Changing a minibinder against a DUF2141 protein

The target is a DUF2141 domain-containing protein from Dyadobacter.

Target sequence: MRKGLILSLFLIPLFSVTRVSTPVTLSVTITNIRHVKGKLWIAIFRPNEKFEGRPGIYRILPVALHDQMQVKIELEPGKYALAVYHDLNGNNELDKNFIGIPKEPYGFSNNFRPRFSPPKFEDCAFDVAAAGNSITVKLTD

Starting binder: MKLKSVEIKKKNDNYFAVIFYQEDDDGKEIKDVLELSKSAKALLENKDNWKDFFENMGQDEIFDDFVKQLEELVE

Predicted starting complex, target first:
Amino acid sequence: MRKGLILSLFLIPLFSVTRVSTPVTLSVTITNIRHVKGKLWIAIFRPNEKFEGRPGIYRILPVALHDQMQVKIELEPGKYALAVYHDLNGNNELDKNFIGIPKEPYGFSNNFRPRFSPPKFEDCAFDVAAAGNSITVKLTD
Amino acid sequence: MKLKSVEIKKKNDNYFAVIFYQEDDDGKEIKDVLELSKSAKALLENKDNWKDFFENMGQDEIFDDFVKQLEELVE
């Protein structure tokens, strides 16, 4: 005498394996801060973003210290280029003179200084690994 | 990007971390940390600069909370 056997499906948990990139810390030391006023704009570009365009990532922070500030920013691991602008007036704009040179203090990763053309991503490129990174950006006078 | 709240952590009498809790345009939570080598009293003396920052972000309630946290640290 044999009972019908009901095959139970093993419940394999249907984890949608979402690739979760764990953010890591980029420590940015910003130096040569002459005035404790306004805002710091930190523009962060990926390799496929036009460096003269709108950054894919940005941060706006108060200027709270003379001379040097340290900012810790959470990012996905990857390759980036970074620009810092000191918006002295707090008007969310970088003022430029007639020849396109910024009037307000600025700096780039790798402390790159443009001479004859706007910076390219490759001039300012740095890596943020799973262990994070630490960079220094010196503002212009 | 939208600032949600600010937390001040004392590391010592002359060293604080200001933690900015933000939300990006996709609704992802973001934490940025500003480290300051100043006393809480010195930060309060410069509160007009902080006020201008938070007002430009449309976050007057966050400024009030920021000042309250600083005042609690000045004993």
């Amino acid at each position: 005498m044999r009972k019908g056997l009901i095959l139970s499906l093993f419940l394999i948990p249907l984890f949608s394996v979402t690739r979760v990139s764990t953010p890591v810390t980029l420590s940015v030391t910003i130096t040569n801060i002459r005035h404790v006023k306004g805002k710091l704009w930190i523009a962060i570009f990926r390799p496929n973003e036009k460096f003269e365009g709108r950054p894919g990532i940005y941060r706006i922070l108060p200027v709270a210290l003379h001379d040097q500030m340290q900012v810790k920013i959470e990012l996905e691991p990857g390759k980036y280029a970074l620009a810092v602008y000191h918006d002295l007036n707090g008007n969310n704009e970088l003022d430029k003179n007639f020849i396109g040179i910024p009037k307000e203090p600025y700096g780039f990763s790798n402390n790159f200084r443009p001479r004859f053309s706007p910076p390219k991503f490759e001039d300012c490129a740095f890596d943020v690994a799973a262990a994070g990174n630490s960079i220094t950006v010196k503002l212009t006078d | 990007m939208k600032l949600k709240s600010v937390e001040i952590k004392k590391k010592n009498d002359n060293y604080f971390a200001v933690i900015f809790y933000q939300e990006d345009d996709d609704g992802k939570e973001i934490k940025d940390v500003l480290e300051l080598s100043k006393s809480a009293k010195a930060l309060l003396e410069n509160k007009d600069n902080w006020k201008d920052f938070f007002e430009n972000m449309g976050q007057d309630e966050i400024f009030d909370d920021f000042v309250k946290q600083l005042e609690e640290l000045v004993e």

All structures and binding outcomes here are computed predictions, not measurements.

Q: In the first round, does binding get worse or better with I30V/N56D? The binder's strand residue Ile30 grazes target Arg59, and its helix residue Asn56 grazes target Lys39 and Gly90.

A: Most likely neither, so the starting binder stays. Val30 still only grazes Arg59. Asp56 forms a salt bridge with Lys39, but the pair brings no net predicted gain.

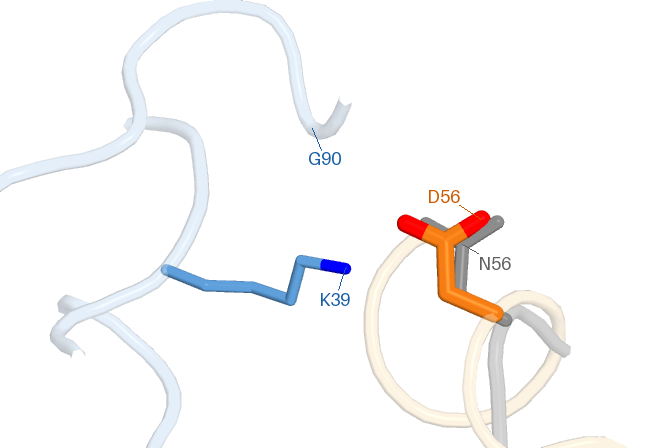
N56D near target Lys39 and Gly90, with the old side chain gray, the new one orange and target residues blue. These views use one predicted model apiece and draw its polar contacts as dashes; a bond that most other predictions lack is treated as absent in the text.

Q: Does binding go down after N46M/N56D? In the binder's helix, Asn46 brushes target Val36, and Asn56 again lies by target Lys39.

A: No, it is predicted to go up, and this becomes the best design so far. Met46 rests against target Ala64, and Asp56 pairs with Lys39. That salt bridge also appears in the previous round, so the new nonpolar contact may be the difference, though neither change is tested alone.

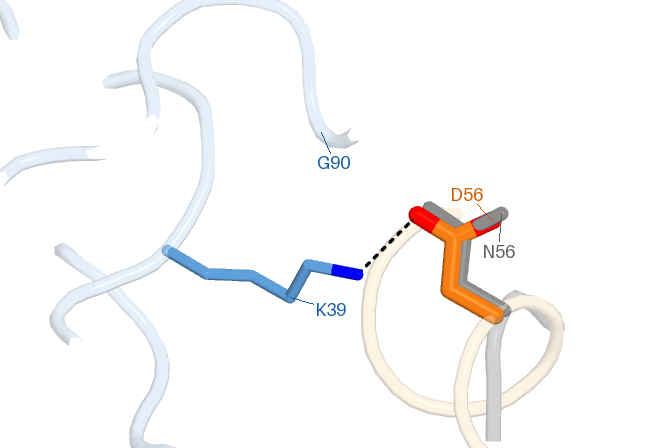
N56D beside target Lys39 and Gly90.

Q: Would K31F/F53M make this a poorer binder? Its strand residue Lys31 lies against target Glu74 with a backbone hydrogen bond, and its helix residue Phe53 covers target Lys39, Ile60, Leu61 and Pro62.

A: Yes, a far poorer one by prediction. The variant cannot be placed reliably on the target, so its contacts are unknown. Losing a broad ring, or a positive charge beside a glutamate, could be responsible.

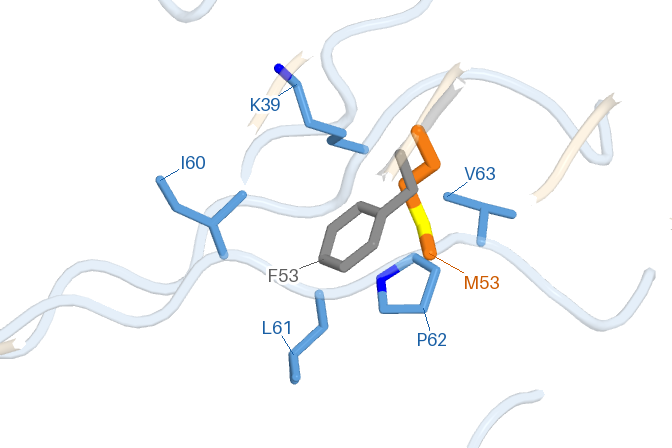
F53M laid onto the earlier design's pose, with target Lys39, Ile60, Leu61, Pro62 and Val63.

Q: What would you expect K31Y/M57I to do to binding? The binder's Lys31 meets target Glu74, and Met57, in its helix, leans on target Ile60.

A: Probably weaken it greatly. Tyr31 only skims target Lys72 and Glu74, and Ile57 hardly reaches Ile60. The binder's Tyr21 gains target Arg59, but its Phe20 leaves target Leu61 and Pro62, suggesting a wider disturbance of the fit.

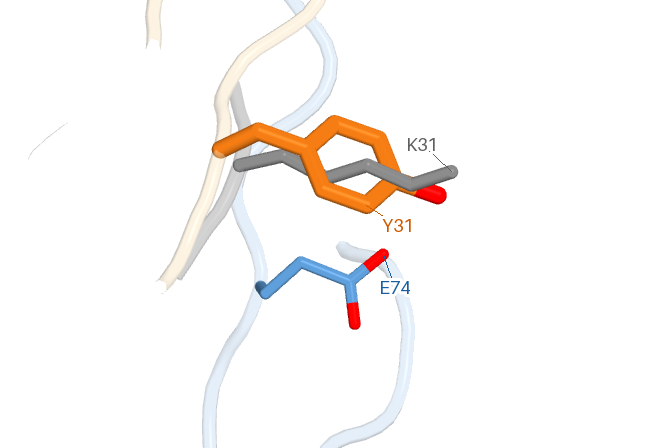
K31Y beside target Glu74.

Q: Is F53V/M57W predicted to be the better binder? The binder's Phe53 and Met57 share target Ile60, with Phe53 also covering target Lys39, Leu61 and Pro62.

A: No, it is predicted to be much worse. Val53 keeps only Lys39 and Pro62, and Trp57 makes scant contact with Ile60. Bulk at one position apparently cannot replace coverage lost at the other.

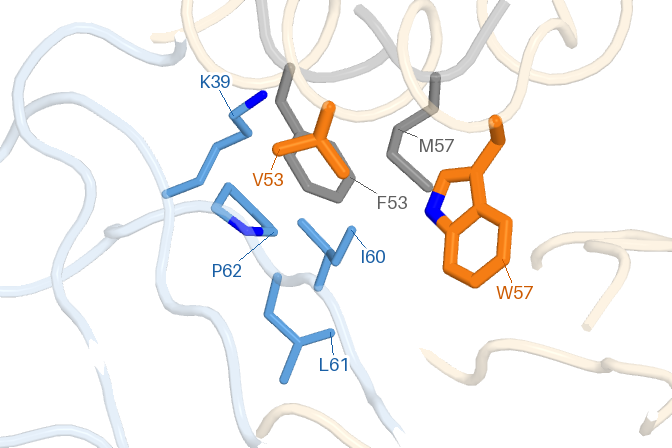
F53V/M57W with target Lys39, Ile60, Leu61 and Pro62.

Q: What affinity change is expected for Q22S/V33T? On neighboring binder strands, Gln22 brushes target Arg59 and Val33 pairs its backbone with target Lys72.

A: A predicted increase, and both changes are kept. Ser22 has no lasting target contact, while Thr33 preserves the pairing. The binder's Met1 gains target Tyr58 and its Ile30 settles against Arg59, although its Lys31 loses the hydrogen bond to target Glu74. The smaller serine may leave room for this adjustment.

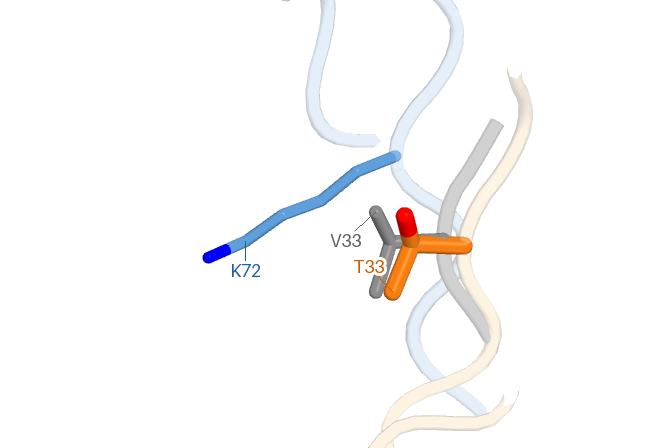
V33T beside target Lys72.

Q: Does binding get worse or better with D25L/D32K? The binder's loop residue Asp25 grazes target Tyr58, and its strand residue Asp32 forms a salt bridge with target Arg59.

A: Much worse, most likely, and no dependable bound arrangement emerges. A lysine facing Arg59 would turn attraction into repulsion, a plausible cause, though Leu25 may contribute.

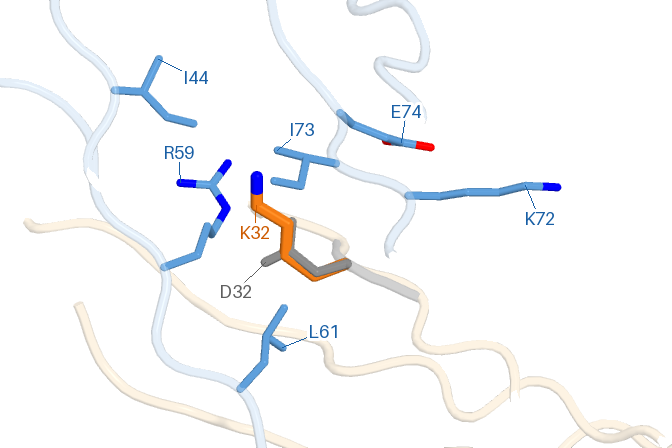
D32K laid onto the earlier design's pose, with target Ile44, Arg59, Leu61, Lys72, Ile73 and Glu74.

Q: Does binding drop after E35K/F53Y? The binder's strand residue Glu35 pairs its backbone with target Gln70 and its charge with target Lys72, while its Phe53 covers the patch around target Pro62.

A: Yes, it is predicted to drop. Tyr53 keeps the ring's contacts and adds a hydrogen bond to the backbone of target Ile60. Lys35 keeps the backbone pairing but puts a positive charge next to Lys72, which seems the likelier culprit.

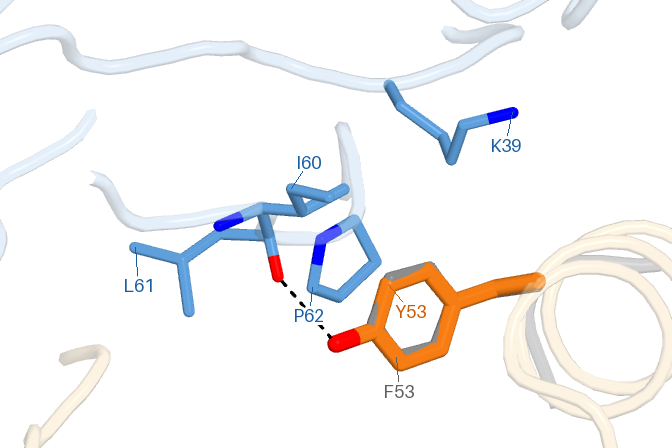
F53Y with target Lys39, Ile60, Leu61 and Pro62.

Q: Suppose L3I/E75Q were present: would binding be poorer? Neither Leu3, in the binder's first strand, nor its terminal Glu75 steadily touches the target.

A: No, it is modelled as better, giving a new best design so far. The new residues also stay clear of the target. Elsewhere, the binder's Met1 gains target Ile60 as Phe53 loses it, and its Lys31 bonds to the backbone of target Glu74. Any effect seems indirect, and the contacts do not show how it arises.

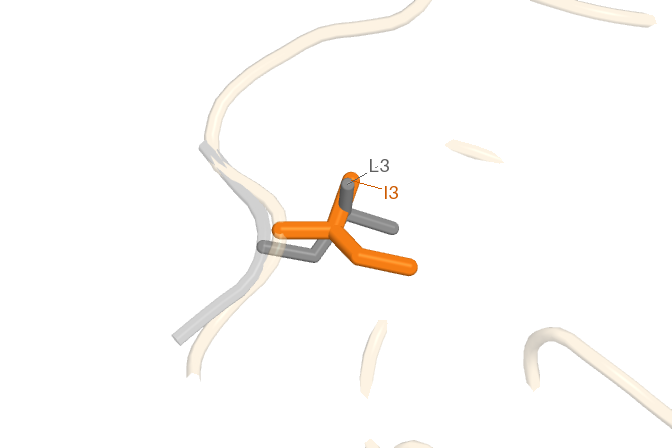
L3I, with no target residue close enough to draw.

Q: What would L36Y/F53A do to binding strength? The binder's strand residue Leu36 nestles against target Ala64, Leu65 and Met69, and its Phe53 against target Lys39, Leu61 and Pro62.

A: Probably weaken it. Tyr36 retains only Leu65, and Ala53 reaches just target Gly38 and Pro62. The binder's Leu43 picks up Ala64 and Leu65, but this apparently does not make up for the lost packing.

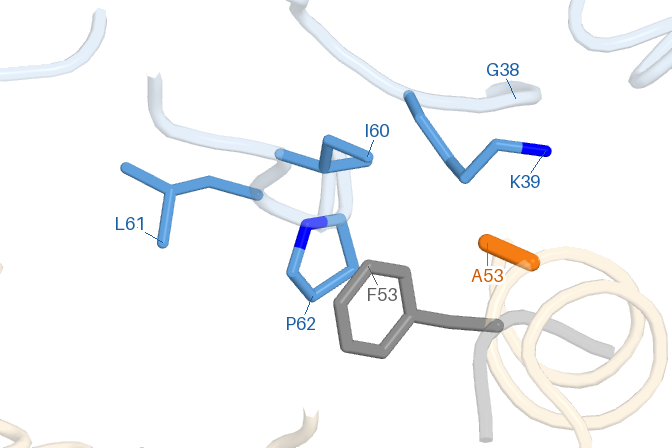
F53A with target Gly38, Lys39, Ile60, Leu61 and Pro62.

Q: Is F20V/N49D predicted to bind better? The binder's strand residue Phe20 sits on target Leu61 and Pro62, and its helix residue Asn49 hydrogen-bonds to the backbone of target Val63.

A: No, it is predicted to bind far worse. Val20 falls out of contact, and Asp49 merely brushes target Val36. Valine is probably too short, and aspartate lacks asparagine's hydrogen-bond donor.

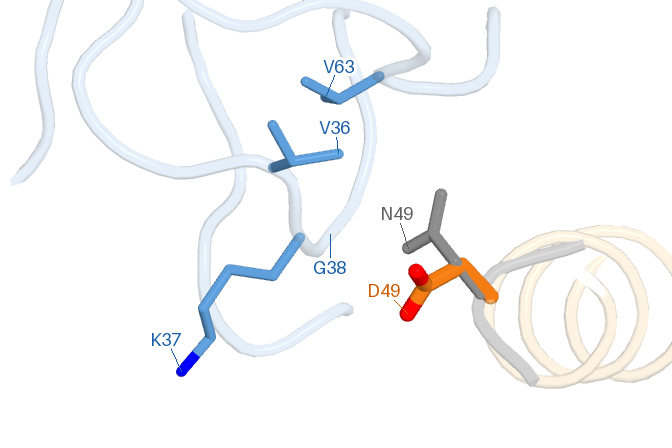
N49D with target Val36, Lys37, Gly38 and Val63.

Q: What is the expected affinity change for D25L/M46A? The binder's Asp25 now rests on target Tyr58 and hydrogen-bonds to it, and its Met46 contacts target Ala64.

A: A large predicted decrease. Leu25 gives up Tyr58 and only grazes target Arg54, while Ala46 has no stable contact. The missing polar group and the shortened side chain could both matter.

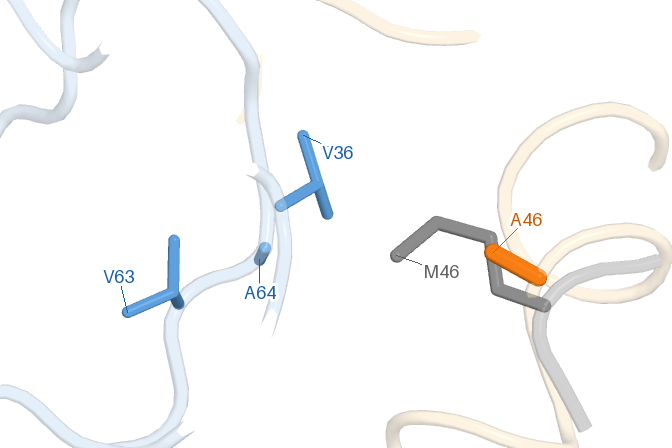
M46A with target Val36, Val63 and Ala64.

Q: Is binding worse or better with M1L/D25S? The binder's Met1 lies along target Tyr58, Arg59 and Ile60, with a backbone hydrogen bond to Tyr58, which its Asp25 also holds.

A: Worse, most likely. Leu1 keeps the hydrogen bond but misses Ile60, and Ser25 loses its hold on the target. Both may lack the necessary reach.

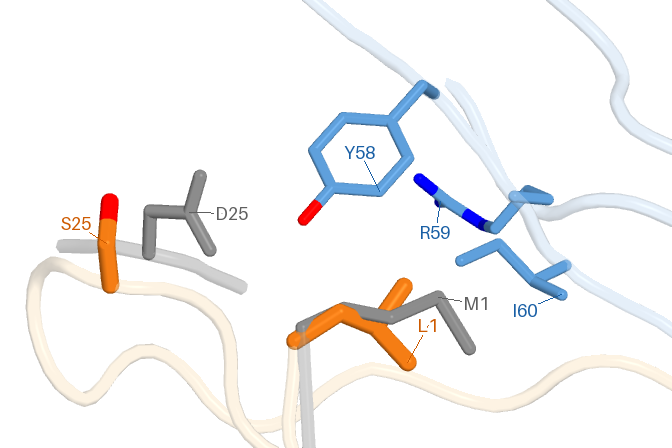
M1L/D25S with target Tyr58, Arg59 and Ile60.

Q: Does binding go down after F53W/M57S? The binder's Phe53 covers target Lys39, Leu61 and Pro62, and its Met57 touches target Ile60.

A: Yes, it is predicted to fall sharply. Trp53 keeps the same partners, but Ser57 and the binder's Met1 both lose Ile60. Uncovering that hydrophobic residue may be the main cost, although the larger ring could also fit badly.

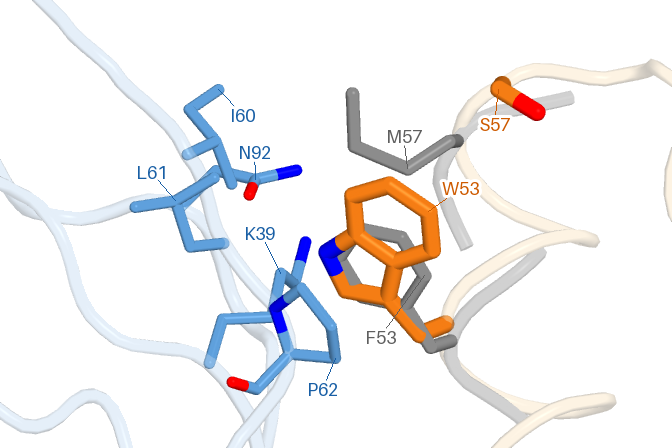
F53W/M57S with target Lys39, Ile60, Leu61, Pro62 and Asn92.

Q: Would M46V/M57F give a poorer binder? These helix methionines contact target Ala64 and Ile60, respectively.

A: Yes, a poorer one in the prediction. Phe57 still meets Ile60, but Val46 scarcely reaches Ala64, and the binder's Lys28 loses its salt bridge to target Glu76. As with alanine, position 46 may be too short.

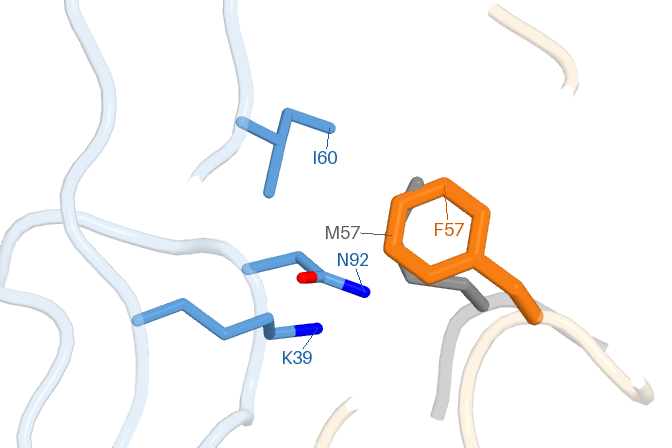
M57F with target Lys39, Ile60 and Asn92.

Q: What would you expect from M1L/E35S? The binder's Met1 spans target Tyr58 to Ile60, and its Glu35 lies against target Gln70 and Lys72, forming a salt bridge with the latter.

A: Probably weaker binding. Leu1 again misses Ile60, and Ser35 keeps only the backbone bond to Gln70. Together with E35K, this suggests that the negative charge is useful, though the binder's Asp25 gains a salt bridge to target Arg54.

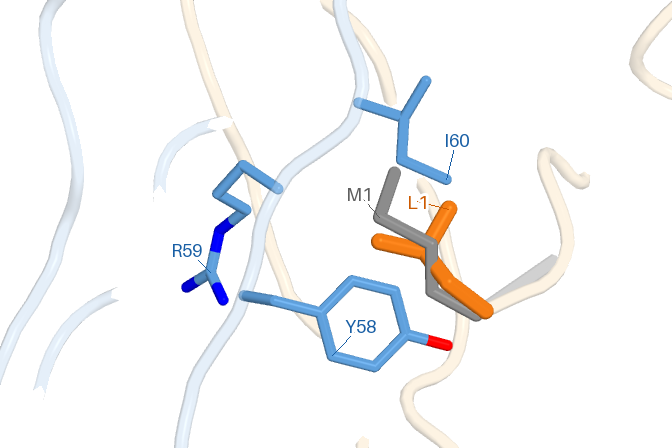
M1L with target Tyr58, Arg59 and Ile60.

Q: Is T33D/N49I predicted to be the better binder? The binder's Thr33 pairs with the backbone of target Lys72, and its Asn49 bonds to that of target Val63.

A: No, it is predicted to be worse. Asp33 keeps the pairing but forms no salt bridge with Lys72. Ile49 lies against target Val36 and, like aspartate, cannot donate a side-chain hydrogen bond, which may explain the loss.

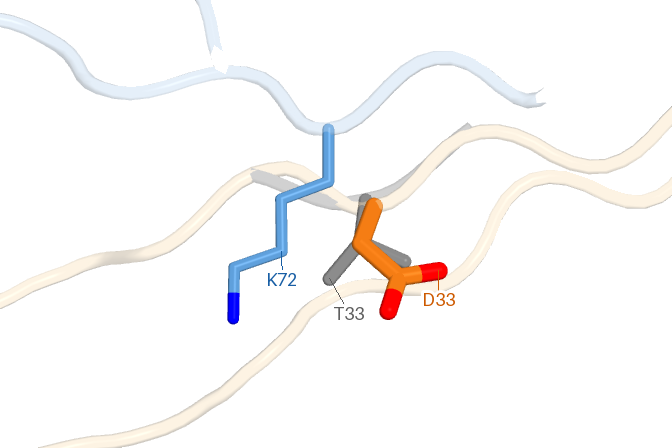
T33D beside target Lys72.

Q: Which design is best overall?

A: The one carrying L3I/Q22S/V33T/N46M/N56D/E75Q. It is predicted to bind far better than the start, with a confidently modelled interface.

Final binder: MKIKSVEIKKKNDNYFAVIFYSEDDDGKEIKDTLELSKSAKALLEMKDNWKDFFEDMGQDEIFDDFVKQLEELVQ

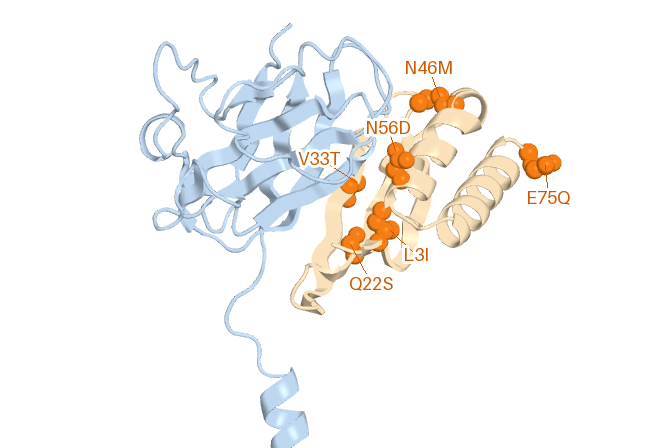
The whole final complex, with the target pale blue, the binder pale orange and the changed side chains as orange spheres.

Q: What does this target want from a binder?

A: The predictions favor a binder strand whose residues 31, 33 and 35 pair their backbones with target Glu74, Lys72 and Gln70. Beside it, the binder's Phe20, Leu34, Leu36, Trp50 and Phe53 cover the largely nonpolar surface around target Leu61, Pro62, Ala64 and Leu65. Long, flexible methionines suit binder positions 1 and 57, against target Ile60, and position 46, against target Ala64.

Favored polar contacts join binder Asp32, Glu35 and Asp56 to target Arg59, Lys72 and Lys39, and binder Lys28 and Lys31 to target Glu76 and Glu74. The binder's Asn49 bonds to the backbone of target Val63, and its Asp25 to target Tyr58.

Since changes come in pairs, individual effects remain inferences. Still, the predictions argue against lysine at binder positions 32 or 35, aromatic rings at 31, shorter side chains at 20 or 46, and replacing Asp25, Asn49, Phe53 or Met57 with any of the residues tried.